Q: The target is a transcription elongation factor from the TACK group: MGRRKRRTITPVRRRRKSAFLRCPSCQHNSITVEVSKKDGKAIIRCYNCGLVREIEMKPGEGKIDAYTRFFDAFIEGQA

The starting antibody Fv, numbered sequentially along each chain, is: VH: EVQLVQSGAEVKKPGESLKISCKGSGYTNTLHWIGWVRQMPGKGLEWMGIIYLYDSFIRYSPSFQGQVTISADKSITTAYLQWSSLKASDTAMYYCARSTYRTPLAYWGQGTLVTVSS VL: DIVMTQTPLSSPVTLGQPASISCRSSQSFPSYPGLPQLSWLQQRPGQPPRLLIYDASNRDSGVPDRFSGSGAGTDFTLKISRVEAEDVGVYYCMQHVQMPYTFGGGTKVEIK

The predicted pose of the binder on its target:
Amino acid sequence: MGRRKRRTITPVRRRRKSAFLRCPSCQHNSITVEVSKKDGKAIIRCYNCGLVREIEMKPGEGKIDAYTRFFDAFIEGQA
Amino acid sequence: EVQLVQSGAEVKKPGESLKISCKGSGYTNTLHWIGWVRQMPGKGLEWMGIIYLYDSFIRYSPSFQGQVTISADKSITTAYLQWSSLKASDTAMYYCARSTYRTPLAYWGQGTLVTVSS
Amino acid sequence: DIVMTQTPLSSPVTLGQPASISCRSSQSFPSYPGLPQLSWLQQRPGQPPRLLIYDASNRDSGVPDRFSGSGAGTDFTLKISRVEAEDVGVYYCMQHVQMPYTFGGGTKVEIK
Repeated sequence: MGRRKRRTITPVRRRRKSAFLRCPSCQHNSITVEVSKKDGKAIIRCYNCGLVREIEMKPGEGKIDAYTRFFDAFIEGQA
Repeated sequence: EVQLVQSGAEVKKPGESLKISCKGSGYTNTLHWIGWVRQMPGKGLEWMGIIYLYDSFIRYSPSFQGQVTISADKSITTAYLQWSSLKASDTAMYYCARSTYRTPLAYWGQGTLVTVSS
Repeated sequence: DIVMTQTPLSSPVTLGQPASISCRSSQSFPSYPGLPQLSWLQQRPGQPPRLLIYDASNRDSGVPDRFSGSGAGTDFTLKISRVEAEDVGVYYCMQHVQMPYTFGGGTKVEIK
């Protein structure tokens, strides 16, 4: 079983910092999600309009799961 | 309760440097923006720029880019506005303001009057 | 940059009568699925600005219900149903659709 066949891929995730998510408020692709490990929260921030939200991380959730839950709540008028 | 307390009034001469402060209290996190707003005597409000305390990300108004420096020390929930060389035209009231989840510039400091005269 | 234009520049009002302030933007504000990212601020004489209305129509905590905001797209309005002496001051609209944030030029409300 080859353990080294994807060695060249490892640093790419670090360099793709520019992957932005859509802001539901200003509609620009400027959202990032950052996890506050000490608080157990996800911080959702738009670099275009300055929207900021924090939500509690649920067990087993990743950044994208938290964003999706935030986006759905926002659409429903709950965020 | 959220409060923003700014440093005291300043009287300066052209060419001098200055750093004014905006200290937040009544909250514990750094997950918010602090913005700076200029109001020249008898004039309206001008957005100068904003800083996110958590990671010190800064956005300047084009009119103020290169004219001032915005910075923060998140360990004491304090934002700063500074000039390397003051001009008489920098005479104004300077406000800081903090975001909420709903909107930026929701809570306002009391203002810092800066007077620059020869 | 988004330009915000306020009218009137000055609004002298008889005590107890309504006031209406208009704010027009150079660009249409997105609304669905959000709300318009427009705030109204009040600056009483000698005081810092105070948030009155956020998201075009939502009153901030402690703001009397005689203040109301409305609008969408490019046209926004702040209304004071019955002007009181404490309402004297300058009112500003502010957009936060995008940075740089921008203010309207201000509307002075005064008792005549």

A: Every structure, gain, loss and neutral effect described here is computed rather than measured.

Q: Heavy Leu31 rests against target Ile43 and Glu54, while light Gln37 hydrogen-bonds to target Ser25 and touches Cys49. Would heavy p.Leu31Arg/light p.Gln37Val make the binder better?

A: Probably not; it looks worse, so the starting design remains the baseline. Arg31 keeps the Ile43 contact and forms a salt bridge with target Glu34, but Val37 hardly reaches Ser25. Light Tyr32 also loses its backbone hydrogen bond to target Gln27. The light-chain losses may outweigh the new charge pair.

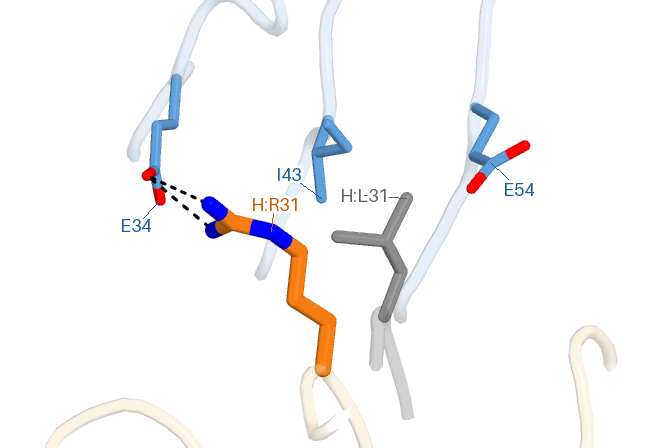
Heavy p.Leu31Arg is shown near target Glu34, Ile43 and Glu54, with the old side chain gray, the new one orange and target residues blue. In every panel, a dashed line is a polar contact in that particular model; the text follows the consensus of the predictions, so the two can differ.

Q: Light Pro30 lies against target Cys26 and Gln27, and light Tyr32 bonds to Gln27 through its backbone. Does light p.Pro30Gln/p.Tyr32Gly sacrifice predicted binding strength?

A: Yes, a great deal. No reliable bound arrangement emerges. Removing a rigid proline while adding a flexible glycine may leave this loop, CDR-L1, too loose.

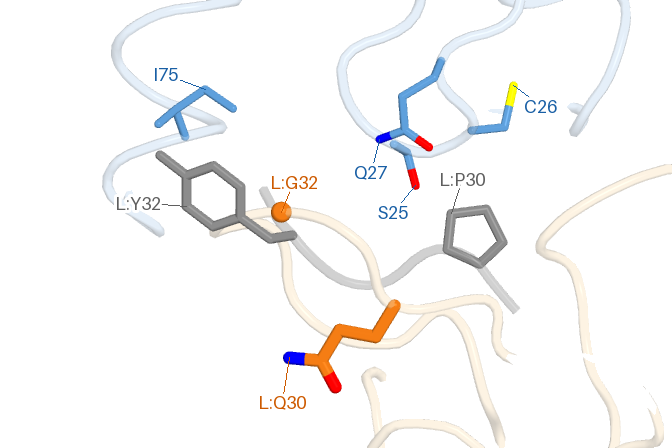
Light p.Pro30Gln/p.Tyr32Gly is shown with target Ser25, Cys26, Gln27 and Ile75.

Q: Light Gln37 bonds to target Ser25, and light Met99 pairs backbone to backbone with target Asn48. Does light p.Gln37Met/p.Met99His represent an improvement?

A: No, a large predicted regression, with the binder's placement left uncertain. Methionine cannot reproduce glutamine's hydrogen bonding, which may matter, but this design does not separate the swaps.

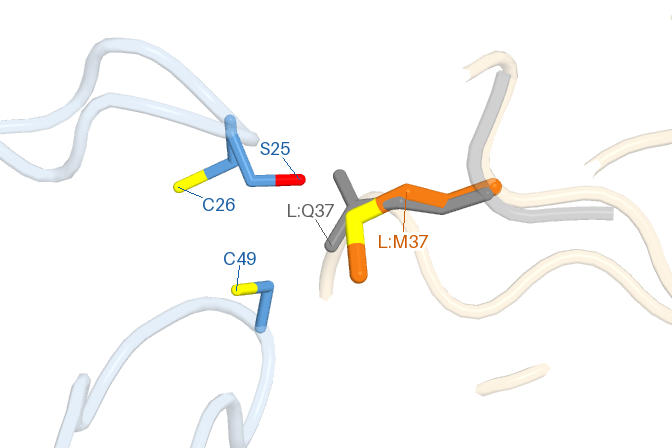
Light p.Gln37Met is laid onto the earlier design's pose beside target Ser25, Cys26 and Cys49.

Q: Light Pro33 nestles against target Pro24, Phe74 and Ile75, while light His96 grazes target Cys49. How does light p.Pro33Gln/p.His96Tyr affect the bound state?

A: It is predicted to be strongly destabilised, and no new contacts can be trusted. Polar glutamine may suit that hydrophobic patch poorly, and the larger tyrosine could crowd its neighbours.

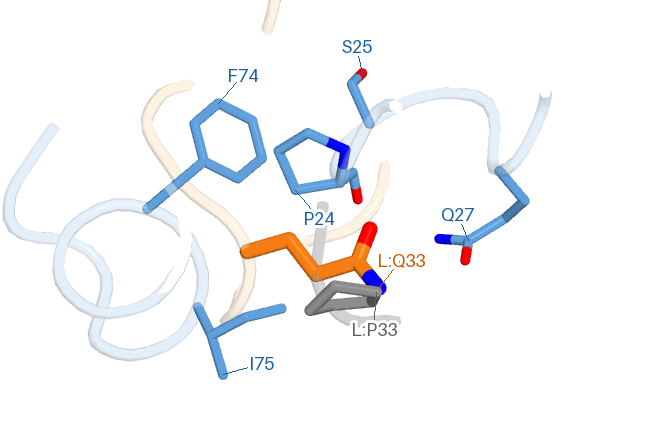
Light p.Pro33Gln is shown with target Pro24, Phe74, Ile75 and nearby residues.

Q: Heavy Tyr54 leans on target Glu34, and light Gln37 meets target Ser25 and Cys49. Does heavy p.Tyr54His/light p.Gln37Arg give the target a stronger predicted partner than the baseline?

A: No, a weaker one is expected. His54 hydrogen-bonds to Glu34 and Arg37 still bonds to Ser25, but the arginine sits near target Arg53. Repulsion between these positive charges is a plausible cost.

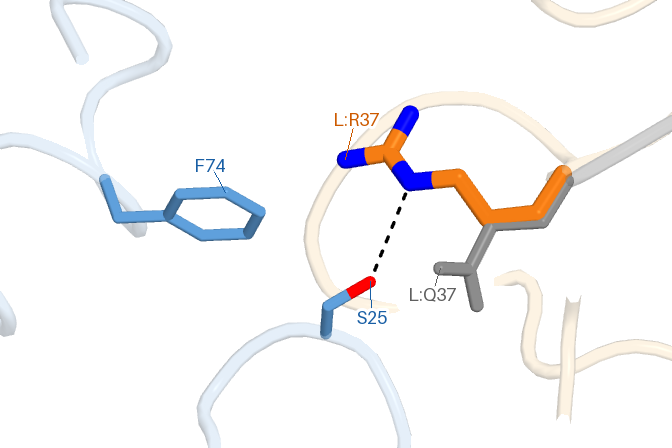
Light p.Gln37Arg is shown near target Ser25 and Phe74, with the old binder laid onto the new pose.

Q: Heavy Tyr101 touches target Val52 and Glu54, hydrogen-bonds to Glu54, and bonds through its backbone to Arg53. Does heavy p.Tyr101Asp reduce modelled binding?

A: No, predicted binding increases, and this becomes the baseline. Asp101 keeps the backbone bond and lies against Arg53, whose charge may favor an acidic neighbour. Elsewhere, heavy Trp33 reaches target Val52, heavy Tyr54 reaches target Ile43, and heavy Arg59 bonds to the backbone of target Tyr47. The smaller side chain may let the heavy chain settle more snugly.

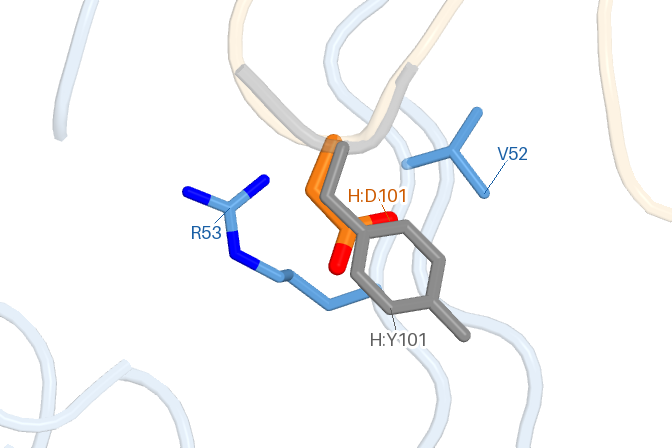
Heavy p.Tyr101Asp is shown near target Val52 and Arg53, with the old binder laid onto the new pose.

Q: Heavy Tyr52 rests on target Arg45 and Val52, while light Gln98 only brushes target Asn48 and Cys49. Would heavy p.Tyr52Asp/light p.Gln98Trp make the binder better?

A: Probably not; it looks far worse, without a dependable pose. Even near an arginine, aspartate may be no substitute for an aromatic ring's broad surface. Tryptophan's bulk could also contribute.

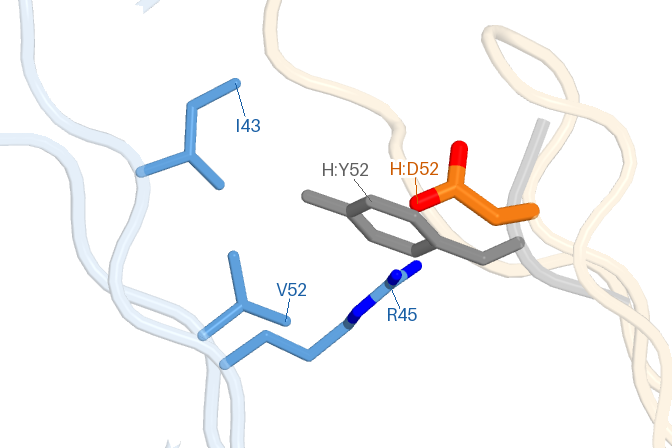
Heavy p.Tyr52Asp is laid onto the earlier design's pose beside target Ile43, Arg45 and Val52.

Q: Heavy His32 has no consistent target contact, and light Gln37 meets target Ser25 and Cys49. Does heavy p.His32Tyr/light p.Gln37Arg sacrifice computed binding strength?

A: Yes, the predicted loss is large. Tyr32 finds no lasting contact either, and Arg37 again bonds to Ser25 close to target Arg53. Lost contacts include heavy Leu31 with target Glu54 and light Tyr32 with target Gln27. Repulsion is again plausible, although the arginine is never tried alone.

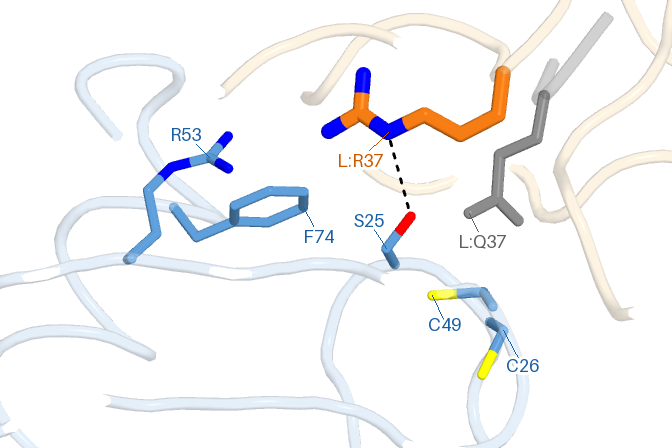
Light p.Gln37Arg is shown with target Ser25, Cys26, Cys49, Arg53 and Phe74.

Q: Light Pro33 sits on target Pro24, Phe74 and Ile75, a patch that light Gly34 just skims. Is light p.Pro33Tyr/p.Gly34Ala an improvement?

A: No; predicted binding is about the same, so the baseline stays. Tyr33 covers that patch and adds target Phe71, while Ala34 meets Phe74. Losing the backbone bond from light Tyr32 to target Gln27 may cancel the extra packing.

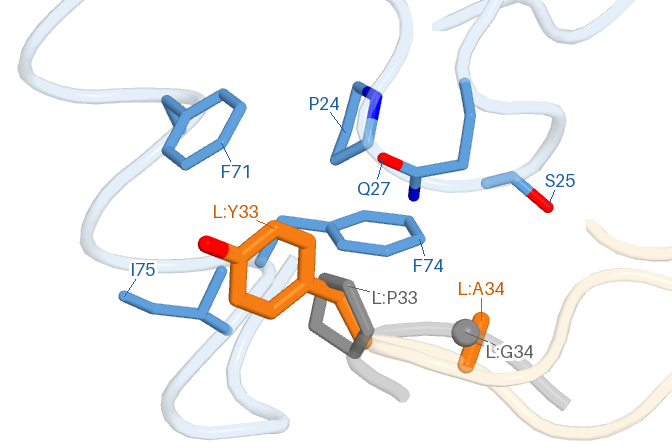
Light p.Pro33Tyr/p.Gly34Ala is shown with target Pro24, Phe71, Phe74 and Ile75.

Q: Heavy Phe57 lies against target Tyr47, and light Pro30 against target Cys26 and Gln27. How would you characterise the impact of heavy p.Phe57Tyr/light p.Pro30Tyr?

A: The modelled bound state is greatly destabilised. Tyr57 keeps its packing and bonds to the Tyr47 backbone, but Tyr30 has no stable hold on the target, and light Tyr32 loses its Gln27 bond. Proline may be needed to shape this loop.

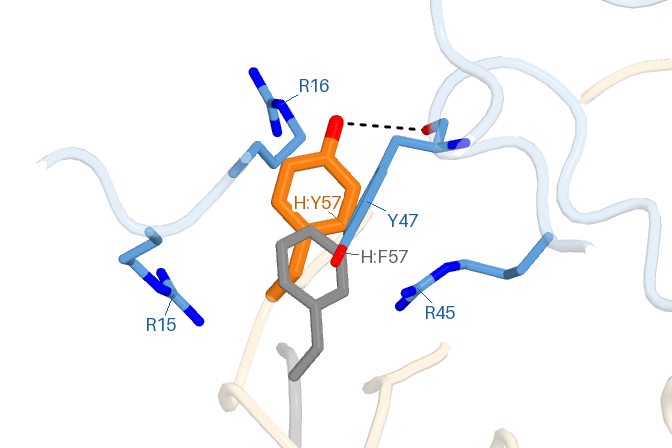
Heavy p.Phe57Tyr is shown with target Arg15, Arg16, Arg45 and Tyr47.

Q: Light Tyr32 bonds to target Gln27 through its backbone. Does light p.Tyr32Gly alone give the target a stronger predicted partner?

A: No, it is modelled as weaker. Gly32 makes no persistent contact, and heavy Trp33 slips off target Val52. A backbone bond can depend on the side chain, here perhaps because glycine allows too many conformations.

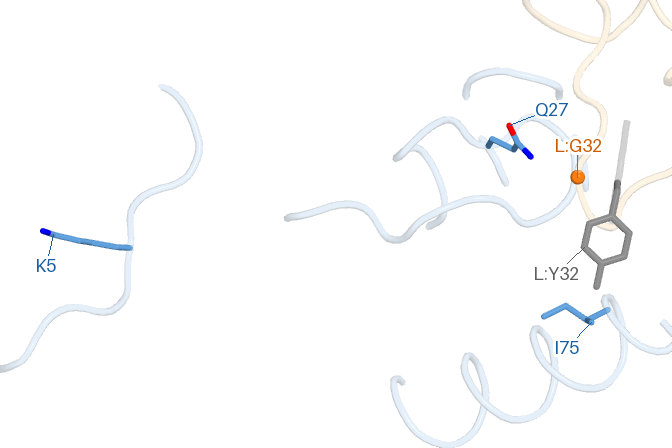
Light p.Tyr32Gly is shown with target Lys5, Gln27 and Ile75.

Q: Heavy Leu31 touches target Ile43 and Glu54, and heavy Phe57 touches target Tyr47. Does heavy p.Leu31His/p.Phe57Tyr reduce predicted binding?

A: No, it is computed to increase, and both swaps join the baseline. His31 rests on Ile43 alone and Tyr57 stays against Tyr47, while heavy Tyr54 leaves Ile43. Histidine may suit the surroundings of acidic Glu54 better than leucine, but the contacts do not clearly explain the gain, and neither swap can take sole credit.

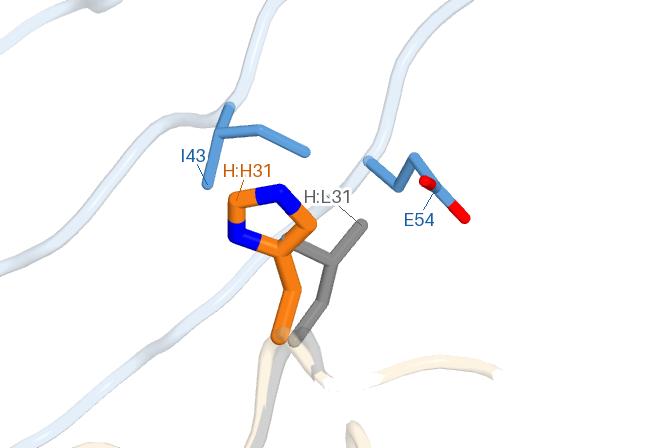
Heavy p.Leu31His is shown with target Ile43 and Glu54.

Q: Heavy Thr103 has no regular target contact, while light Val97 bonds through its backbone to target Asn48. Would heavy p.Thr103Ala/light p.Val97Leu make the binder better?

A: Probably, yes, and both are carried forward. Ala103 still makes no steady contact, while Leu97 reaches target Cys26 as light Pro30 leaves it. Light Gln37 trades packing on target Ser25 for a bond to its backbone, and heavy Arg102 no longer sits close to target Arg53. A better fit and less repulsion may both help, though the swaps' shares are unknown.

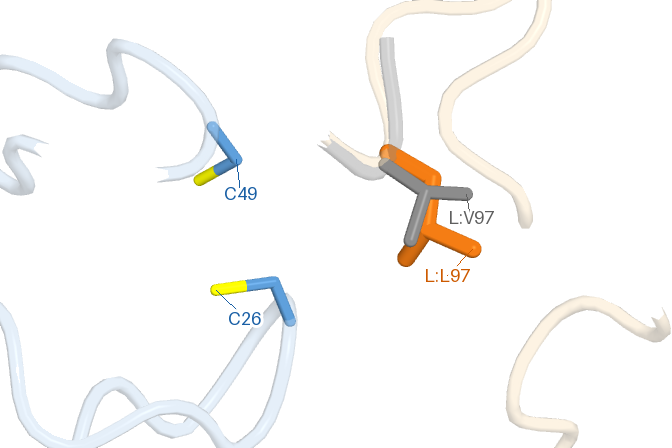
Light p.Val97Leu is shown with target Cys26 and Cys49.

Q: Heavy His31 touches target Ile43, and light Pro33 covers target Pro24, Phe74 and Ile75. Does heavy p.His31Tyr/light p.Pro33Ala sacrifice modelled binding strength?

A: Yes, predicted strength falls. Tyr31 keeps Ile43, but Ala33 only grazes Phe74, probably being too small for the patch. The backbone bond from light Tyr32 to target Gln27 disappears, as does a hydrogen bond the baseline now has between heavy Asn29 and target Glu54.

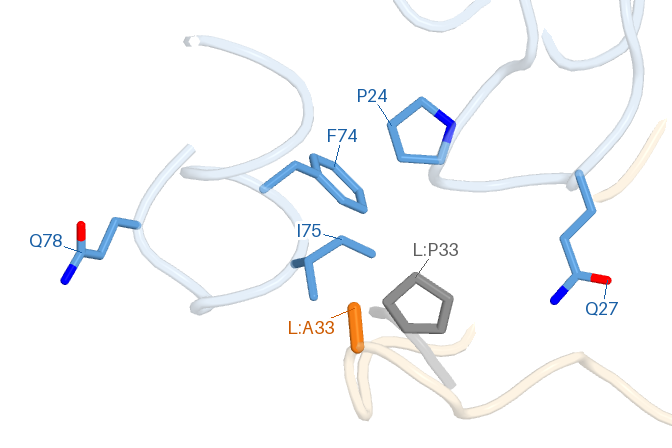
Light p.Pro33Ala is shown with target Pro24, Gln27, Phe74, Ile75 and Gln78.

Q: With heavy His31 resting on target Ile43, does heavy p.His31Ile alone represent an improvement?

A: No, a large predicted regression. Ile31 touches target Val52 and Glu54 as well as Ile43, yet heavy Asn29 loses its Glu54 bond. Pressing a branched, greasy side chain against an acidic residue that has lost a polar partner may cost more than the packing returns.

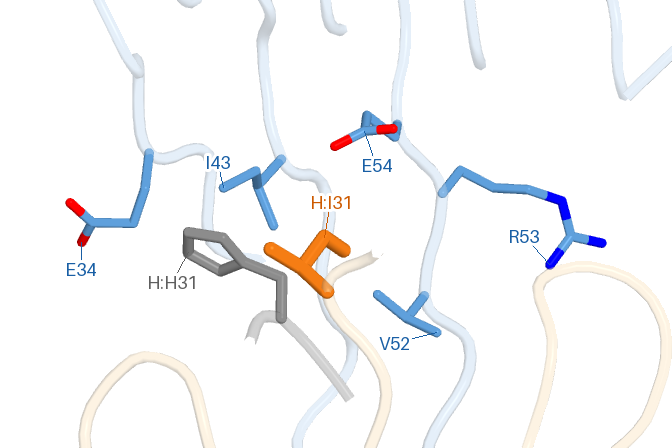
Heavy p.His31Ile is shown with target Ile43, Val52, Glu54 and nearby residues.

Q: Light Met99 pairs its backbone with that of target Asn48. What does light p.Met99His alone do to the bound state?

A: It is predicted to destabilise it. His99 touches Asn48 and bonds to its backbone, and nearby light-chain residues gain contacts. However, heavy Asn29, Trp33 and Arg59 lose their contacts with target Glu54, Val52 and Tyr47, respectively. The local gains may come at the heavy chain's expense.

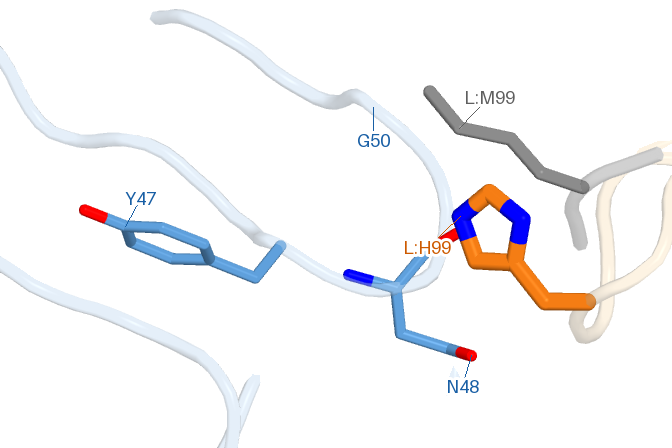
Light p.Met99His is shown with target Tyr47, Asn48 and Gly50.

Q: Heavy Tyr52 rests on target Arg45 and Val52, while light Tyr101 touches target Cys49 and bonds to its backbone. Does heavy p.Tyr52Ala/light p.Tyr101Arg give the target a stronger predicted partner?

A: No, a far weaker one is expected. Ala52 scarcely reaches Arg45, and Arg101 only brushes target Cys49 and Gly50. Heavy His31, His32 and Trp33 pick up contacts, but these apparently cannot replace what the aromatic rings provide.

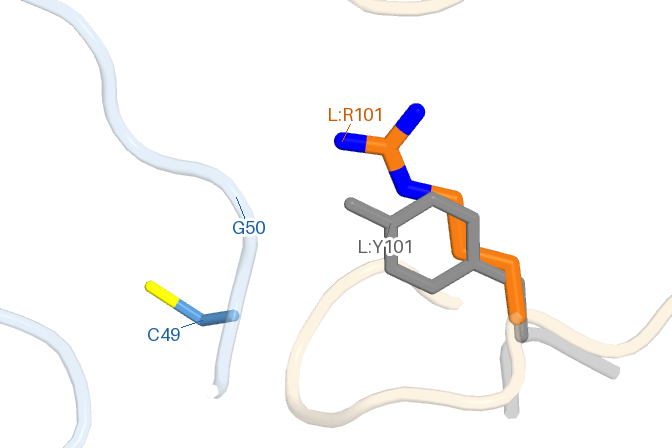
Light p.Tyr101Arg is shown with target Cys49 and Gly50.

Q: Which design comes out best overall?

A: The one combining heavy p.Leu31His/p.Phe57Tyr/p.Tyr101Asp/p.Thr103Ala with light p.Val97Leu. It is predicted to be far better than the start, with a confidently modelled interface. Its sequence is: VH: EVQLVQSGAEVKKPGESLKISCKGSGYTNTHHWIGWVRQMPGKGLEWMGIIYLYDSYIRYSPSFQGQVTISADKSITTAYLQWSSLKASDTAMYYCARSTDRAPLAYWGQGTLVTVSS VL: DIVMTQTPLSSPVTLGQPASISCRSSQSFPSYPGLPQLSWLQQRPGQPPRLLIYDASNRDSGVPDRFSGSGAGTDFTLKISRVEAEDVGVYYCMQHLQMPYTFGGGTKVEIK

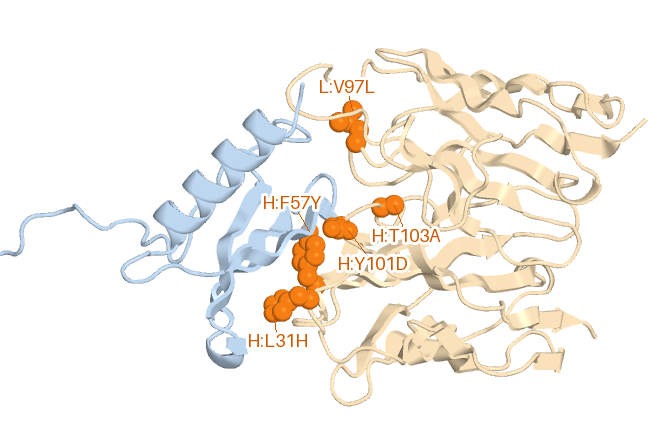
The whole final complex shows the target in pale blue and the binder in pale orange, with side chains that differ from the start as orange spheres.

Q: What does this target want from a binder?

A: On the heavy chain, the predictions favor aromatic Trp33 and Tyr52 against target Arg45 and Val52, acidic Asp55 paired with Arg45, and Tyr57 and Arg59 at target Tyr47. They prefer small, acidic heavy Asp101 to tyrosine beside target Arg53. They also favor polar heavy His31 on target Ile43, with heavy Asn29 bonding to target Glu54.

On the light chain, they favor Pro30 and Tyr32 holding the loop against target Gln27, a ring at position 33 over target Pro24, Phe74 and Ile75, and neutral, polar Gln37 at target Ser25. Light Leu97 supplies hydrophobic contact with target Cys26, while light Met99 and Tyr101 bond to the target backbone at Asn48 and Cys49.

The predictions argue against glycine at light 32, isoleucine at heavy 31 and histidine at light 99. Less directly, because the swaps come in pairs, they discourage positive charge near target Arg53 and removing light Pro30, heavy Tyr52 or light Tyr101. They favor preserving the existing hydrogen bonds across both chains over adding packing that displaces them.